Biochemist: The target is a DUF1697 domain-containing protein: MSRIILLLRGVNVGGHRKVPMEELRQTCRDIGFDDVESYIQSGNLVVTAPGGAEAAAAMLETALQQRFGFAVDVIARTARQWAAYAAGSPFPDAAEKQPNLLHLALSKQKPKPGAVAALRERASAGELIEASGDALWVLYPNGVAGTKLGPAVFDKAAGSPVTARNWRTVLKLHELAGG

The starting nanobody, numbered sequentially along its chain, is: QVQLVETGGGLVQPGGSLRLSCTASGFLFSISFMNWVRQAPGKGLEWLSGINFLGNDTYYADSVKGRFTISRDNAKNTLYLQMNSLQPDDTAVYFCAKLLRHPRSSRLTRSEVEYWGQGTQVTVSS

Predicted starting complex, target first:
């Protein structure tokens, strides 16, 4: 059993792909996860699960398909991996001063070589992009509203499904994971 | 209504075998981690074995490892326990169960059990 962060991609957006948080928590308990905690409607979970992060994500994806009738991509990291994200962003000033504008973007598989360059080519609203390990970091100095970096752009650049969370959420999930 | 119905118990000689079945209804068995537990006369609950909903990860208490095999058939909402090399100290009532937590030891309390059946008696005697 290990502590795992699970991020659901694209749930509860604009009245679509509804996954009620209590039913999500119950699904996690049903499949054998313990100490299940959720945070906000975007589908953030912290669980104690058998096996590794990839195995936990696959189990949850299968169970969600069976329970809700639509596919949900789940991106997972261990509490140890998450502690590394929380310990330092490539944008430390933004982490301190503009936490809502600093995003951690995680892909289901390791980002392709050239992912940062591909994102920078589409970054027409002052977005700053850096890679660190398996993570992509995006700073939105001018806010998110004008960005051309949509979900499809991230997926294509990374080569697998991507989901992102702002720095406040990164810190909260670190706290729930025992950090 | 949640129901778990165990069958397949009976009297066997030491070294014998039995196969237990448990049919489930009233909950999503096909996504549930499922368990076998037993209670010997005058003893507390003992967790024996568990299986994830995919059937690809199985877990055993030391007392039964190598002798018992858990399996499931999600199309039939059925959990199984194949019991080989039975000994007199395996005599107990056997229950299939859904637990509130992943089992952490072979000793259970009743408060850890979310659903269980009426059980099936297994008696190992010459």
């Amino acid at each position: 059993m290990s502590r795992i962060i699970l991020l659901l991609r694209g749930v509860n957006v604009g009245g679509h792909r509804k996954v009620p948080m209590e039913e999500l928590r119950q699904t996690c308990r049903d499949i054998g996860f313990d100490d299940v905690e959720s945070y906000i409607q975007s589908g953030n979970l912290v669980v104690t699960a058998p096996g590794g992060a990839e195995a936990a994500a696959a189990m949850l994806e299968t169970a969600l398909q069976q329970r809700f009738g639509f596919a949900v991509d789940v991106i997972a990291r261990t509490a140890r991996q998450w502690a590394a994200y929380a310990a330092g962003s490539p944008f430390p000033d933004a982490a301190e001063k503009q936490p809502n504008l600093l995003h951690l973007a995680l892909s289901k598989q390791k980002p392709k070589p050239g992912a940062v360059a591909a994102l920078r080519e589409r970054a027409s609203a002052g977005e700053l992009i850096e890679a660190s390990g398996d993570a992509l970091w995006v700073l939105y100095p001018n806010g998110v509203a004008g960005t051309k970096l949509g979900p499809a752009v991230f997926d294509k650049a990374a080569g697998s499904p991507v989901t992102a969370r702002n720095w406040r959420t990164v810190l909260k999930l670190h706290e729930l994971a025992g950090g | 209504q949640v129901q778990l119905v165990e069958t397949g118990g009976g009297l066997v000689q030491p070294g014998g075998s039995l196969r237990l079945s448990c049919t489930a209804s009233g909950f999503l068995f096909s996504i549930s981690f499922m368990n076998w537990v037993r209670q010997a006369p005058g003893k507390g609950l003992e967790w024996l074995s568990g299986i994830n909903f995919l059937g690809n990860d199985t877990y055993y208490a030391d007392s039964v490892k190598g002798r018992f095999t858990i399996s499931r058939d999600n199309a039939k909402n059925t959990l199984y326990l194949q019991m080989n090399s039975l000994q007199p100290d395996d005599t107990a009532v056997y229950f299939c169960a859904k637990l509130l937590r992943h089992p952490r030891s072979s000793r259970l309390t009743r408060s850890e059990v979310e659903y269980w059946g009426q059980g099936t008696q297994v008696t190992v005697s010459s």

Structural biologist: All the structures and binding outcomes here are computer predictions, not measurements.

Biochemist: What do the first trial's swaps, I31L, F33Y and Y59R, do to binding?

Structural biologist: They greatly weaken predicted binding. In the starting CDR1, I31 rests against target A63 and Q66, while F33 meets target G32 and shares a backbone hydrogen bond with target D30. Y59 in CDR2 grazes target P50. The variant cannot be placed reliably, and no single swap can be blamed. The starting design remains the template, meaning our running best.

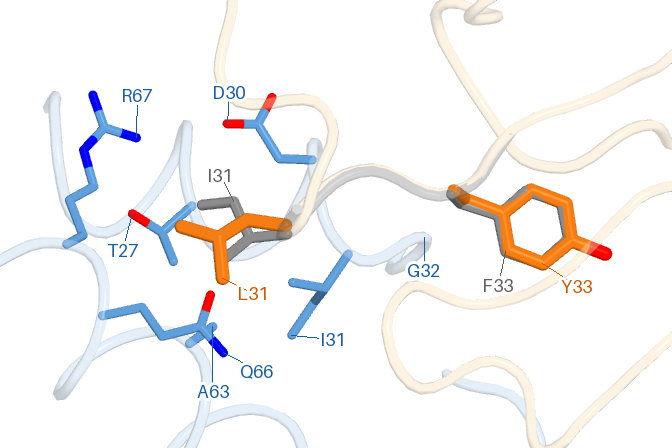
I31L and F33Y overlaid on the template's pose near target D30, G32, A63 and Q66, with old side chains gray, new ones orange and target residues blue. The close-ups each come from a single predicted structure, whose polar contacts are dashed; the description keeps to bonds found in a majority of the models.

Biochemist: Is binding enhanced by F53M, H102V and R104K?

Structural biologist: No, it is predicted to be sharply diminished. F53 in CDR2 sits against target I31, M59, T62 and A63. In CDR3, H102 contacts target M1 and makes a backbone hydrogen bond to target D34, while R104 pairs with target D35. No convincing pose emerges. Flexible methionine may cover that largely nonpolar patch less well than a ring, but its effect isn't isolated.

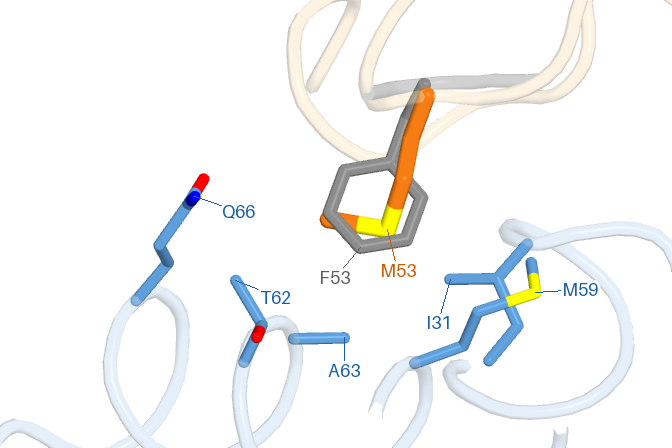
F53M overlaid on the template's pose beside target I31, M59, T62 and A63.

Biochemist: Which binds more tightly, the L54F variant or the template?

Structural biologist: The template, by a wide predicted margin. L54 in CDR2 only brushes target M59 and T62, yet phenylalanine there leaves no dependable pose. Perhaps there is too little room for a rigid ring beside this helix.

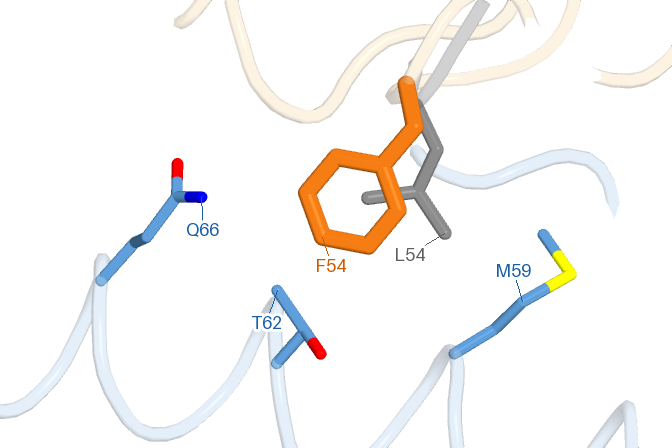
L54F overlaid on the template's pose near target M59, T62 and Q66.

Biochemist: Is the combination of S30G, Y59D and R101K affinity-enhancing, affinity-reducing or neutral?

Structural biologist: Affinity-enhancing, as modelled. In CDR3, K101 keeps arginine's salt bridge to target D35 and adds contact with target D34. In CDR1, G30 gives up serine's hydrogen bond to target Q66 and merely skims it. In CDR2, D59 loses tyrosine's faint contact with target P50. Lysine may fit the acidic loop better, though the credit can't be assigned. All three swaps enter the template.

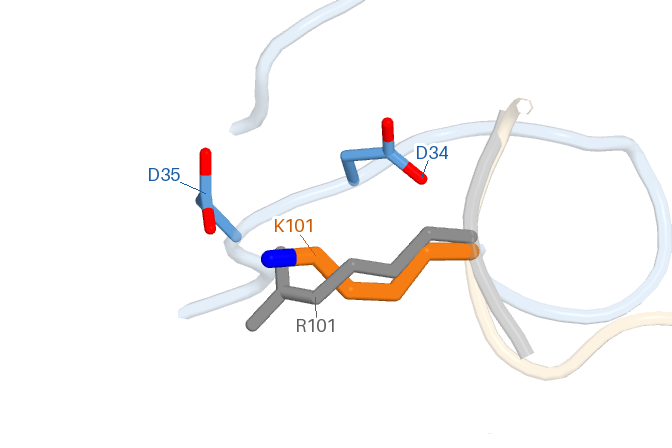
R101K beside target D34 and D35.

Biochemist: Are S32E, H102M and E114L likely to make the binder stickier?

Structural biologist: No, it is expected to be far less sticky. S32 in CDR1 lightly touches target D30, H102 engages target M1 and D34, and E114 in CDR3 has no lasting partner. The variant's placement is uncertain. Glutamate near target D30 could cause charge repulsion, but losing the histidine may also matter.

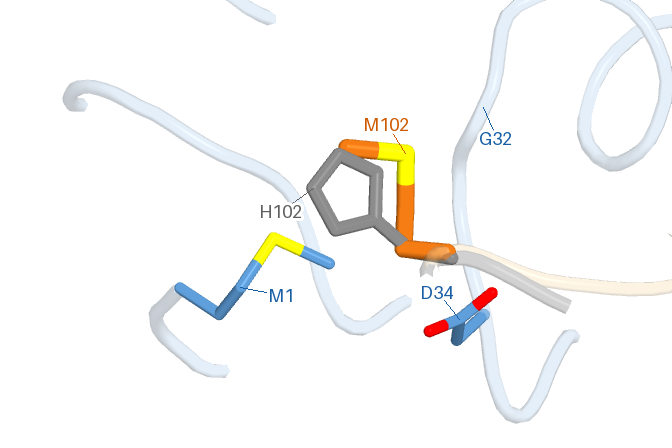
H102M overlaid on the template's pose near target M1, G32 and D34.

Biochemist: How do G30Y, K98N and K101Y affect binding?

Structural biologist: They weaken it severely in the prediction, leaving no trustworthy pose. The template's K98 and K101, both in CDR3, form salt bridges with target D30 and D35 respectively. Neutral replacements cannot supply those charge pairs, a plausible cost on this acidic surface. G30Y also adds bulk where glycine just reaches target Q66.

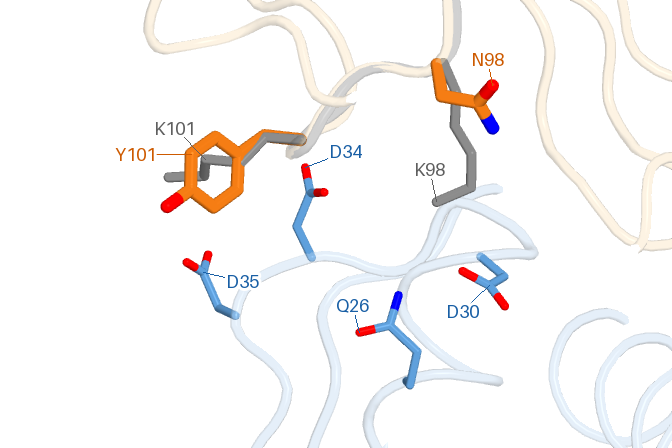
K101Y and K98N overlaid on the template's pose near target D30, D34 and D35.

Biochemist: Do S32L, F33R and H102R enhance binding?

Structural biologist: No, computed binding is greatly diminished. These swaps alter the residues facing target D30 and G32 from CDR1, and target M1 and D34 from CDR3. Without a credible pose, I can't describe new contacts. Adding positive charge near an acidic surface is apparently not enough.

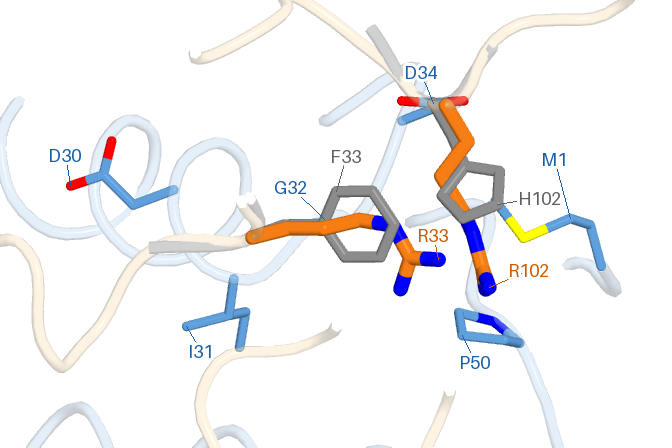
F33R and H102R overlaid on the template's pose near target M1, D30, G32 and D34.

Biochemist: Compare the S32H, N52F, H102Y variant with the template. Which binds more tightly?

Structural biologist: The template is predicted to bind much more tightly. Its S32 and, in CDR2, N52 make glancing contacts with target D30 and M59 respectively, while H102 lies against target M1. Each replacement is larger and aromatic, so crowding might explain why the variant has no well-defined placement.

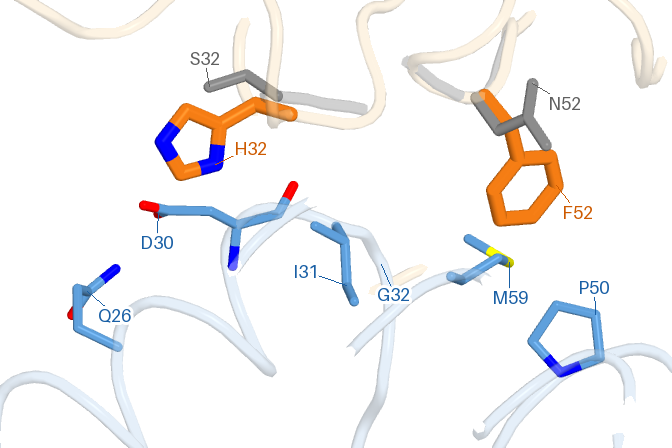
N52F and S32H overlaid on the template's pose near target D30 and M59.

Biochemist: How would you classify E114D for affinity?

Structural biologist: Affinity-reducing, according to the prediction. This CDR3 swap keeps the charge and shortens the side chain. Neither residue touches the target consistently, so the contacts don't explain the loss.

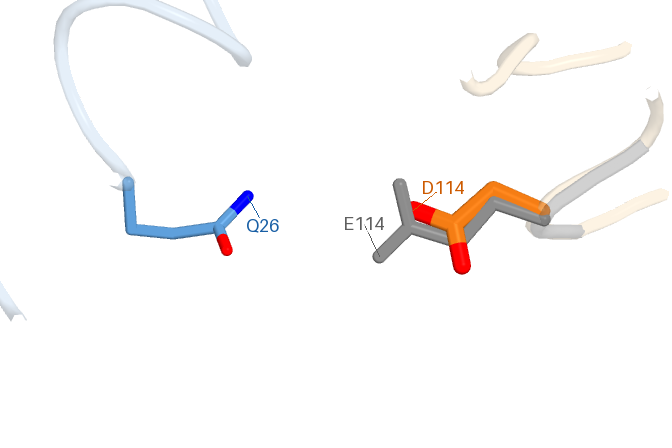
E114D shown with target Q26.

Biochemist: Is S32R likely to make the binder stickier?

Structural biologist: No, the prediction is much less sticky. Binder S32 sits at the edge of target D30, where arginine might seem to offer a salt bridge, yet no reliable complex results. With this swap isolated, I infer that small size matters more here than complementary charge.

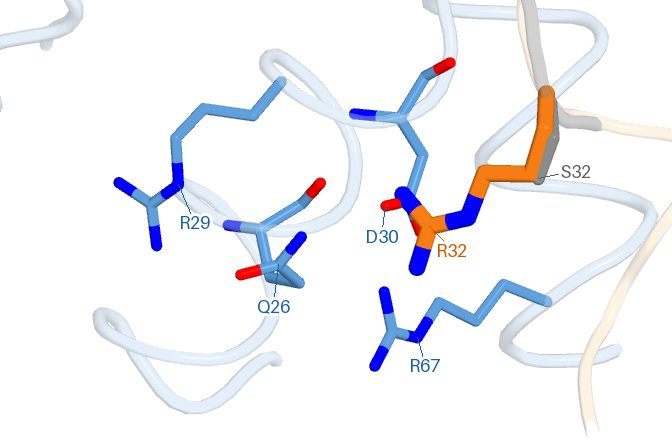
S32R overlaid on the template's pose near target Q26, R29, D30 and R67.

Biochemist: What does H102V alone do to binding?

Structural biologist: It weakens modelled binding. Histidine's contact with target M1 and the backbone hydrogen bond to target D34 both disappear, and valine leans on target G32 instead. The short, branched side chain may lack the reach or shape to hold this stretch of CDR3 in place.

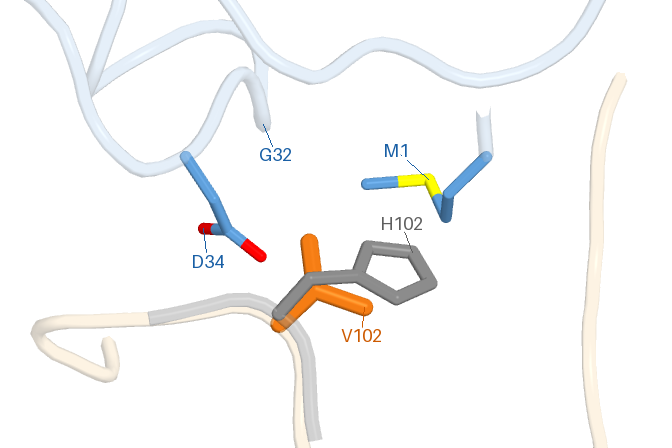
H102V with target M1, G32 and D34.

Biochemist: Is binding enhanced with F33K, L54W and D57M?

Structural biologist: No, it is expected to be heavily diminished, and the pose is unresolved. In the template, F33 meets target D30 and G32, L54 skirts target M59 and T62, and D57 in CDR2 grazes target P50. Tryptophan may be too bulky, as L54F suggests, though the other swaps could contribute.

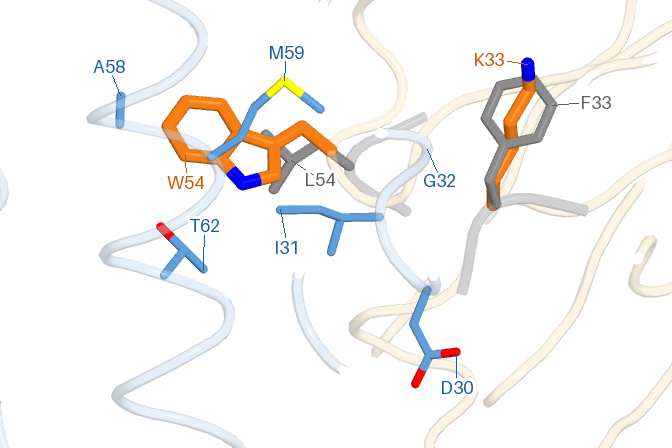
F33K and L54W with target D30, G32, M59 and T62.

Biochemist: Which holds the target more tightly, the template or a variant with F33L, K101H and R104F?

Structural biologist: The template, by a large computed margin. Its K101 forms a salt bridge with target D35, and its R104 now pairs with target D34. The variant, which can't be positioned with confidence, replaces both with largely uncharged rings and removes the aromatic group beside target G32. Lost attraction to the acidic loop is a reasonable suspect.

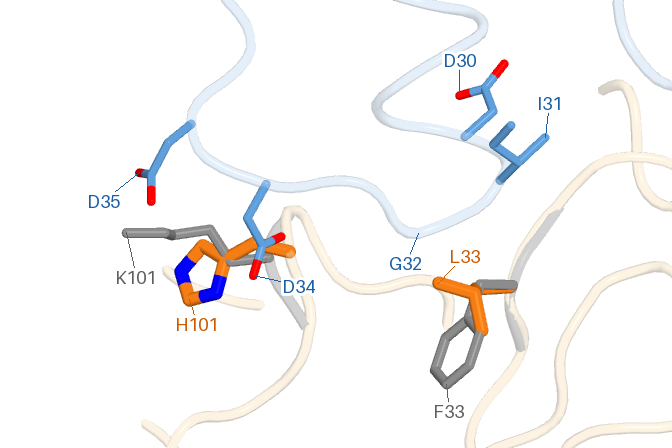
F33L and K101H overlaid on the template's pose near target D30, G32, D34 and D35.

Biochemist: Would you class L28E, S32L and H102R together as enhancing, reducing or neutral?

Structural biologist: They are predicted to be affinity-reducing, and the binder adopts a different pose. L28 in CDR1 lies against target R67, whereas E28 forms a salt bridge with target R80. Binder position 32 moves from target D30 to G178. Binder position 102 leaves target M1 and D34, contacting target E175 and hydrogen-bonding to the backbone of target G179. These contacts apparently don't make up for the original ones.

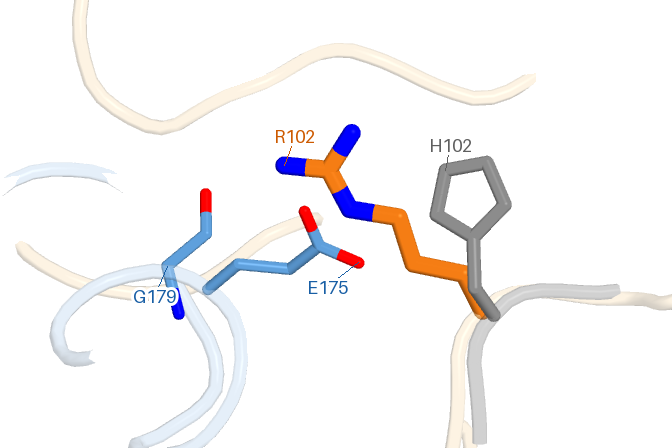
H102R near target E175 and G179, with the old binder overlaid on the new pose.

Biochemist: Would D57S make the binder stickier?

Structural biologist: Yes, it is predicted to be stickier. Binder D57 only brushes target P50, and serine has no persistent contact, so no new interaction explains the gain. Removing a negative charge might ease the approach to an acidic site. The swap joins the template.

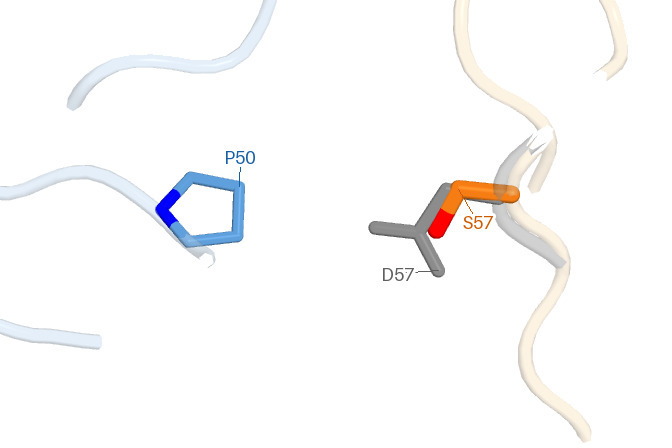
D57S shown with target P50.

Biochemist: Which design is best overall?

Structural biologist: The one carrying S30G, D57S, Y59D and R101K. It is predicted to bind far better than the start, with moderate confidence in its interface.

Its sequence is: QVQLVETGGGLVQPGGSLRLSCTASGFLFGISFMNWVRQAPGKGLEWLSGINFLGNSTDYADSVKGRFTISRDNAKNTLYLQMNSLQPDDTAVYFCAKLLKHPRSSRLTRSEVEYWGQGTQVTVSS

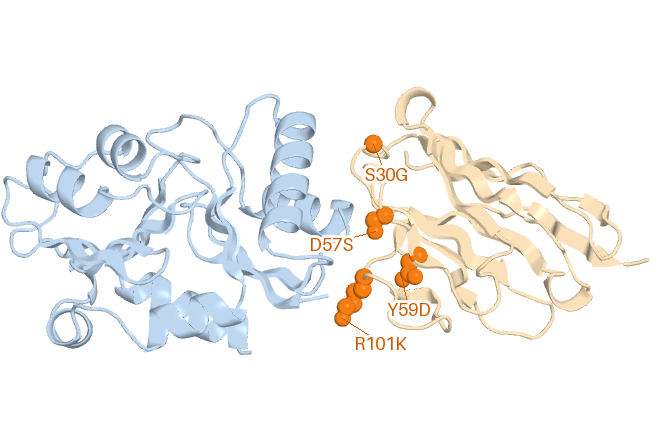
The whole final complex, with the target pale blue, the binder pale orange and side chains that differ from the start as orange spheres.

Biochemist: What does this target want from a binder?

Structural biologist: The predictions favor nonpolar side chains against its helices and positive ones at its aspartates. Binder L28 meets target R67, binder I31 lies across target D30, A63, Q66 and R67, and binder F53 covers target I31, M59, T62 and A63. Binder F33 supplies a backbone hydrogen bond to target D30. From CDR3, K98, K101 and R104 pair with target D30, D35 and D34 respectively, while H102 engages target M1 and D34 and outperforms valine. Most of these positions change only in combinations, so their individual requirements remain inferences.

Around that core, the predictions favor modest side chains on the binder: serine at 32, leucine over phenylalanine at 54, and serine over aspartate at 57. They also prefer glutamate to aspartate at 114, for no visible reason. They disfavor added bulk at 32 or 54, and combinations that replace F33 or strip CDR3 of its positive charges.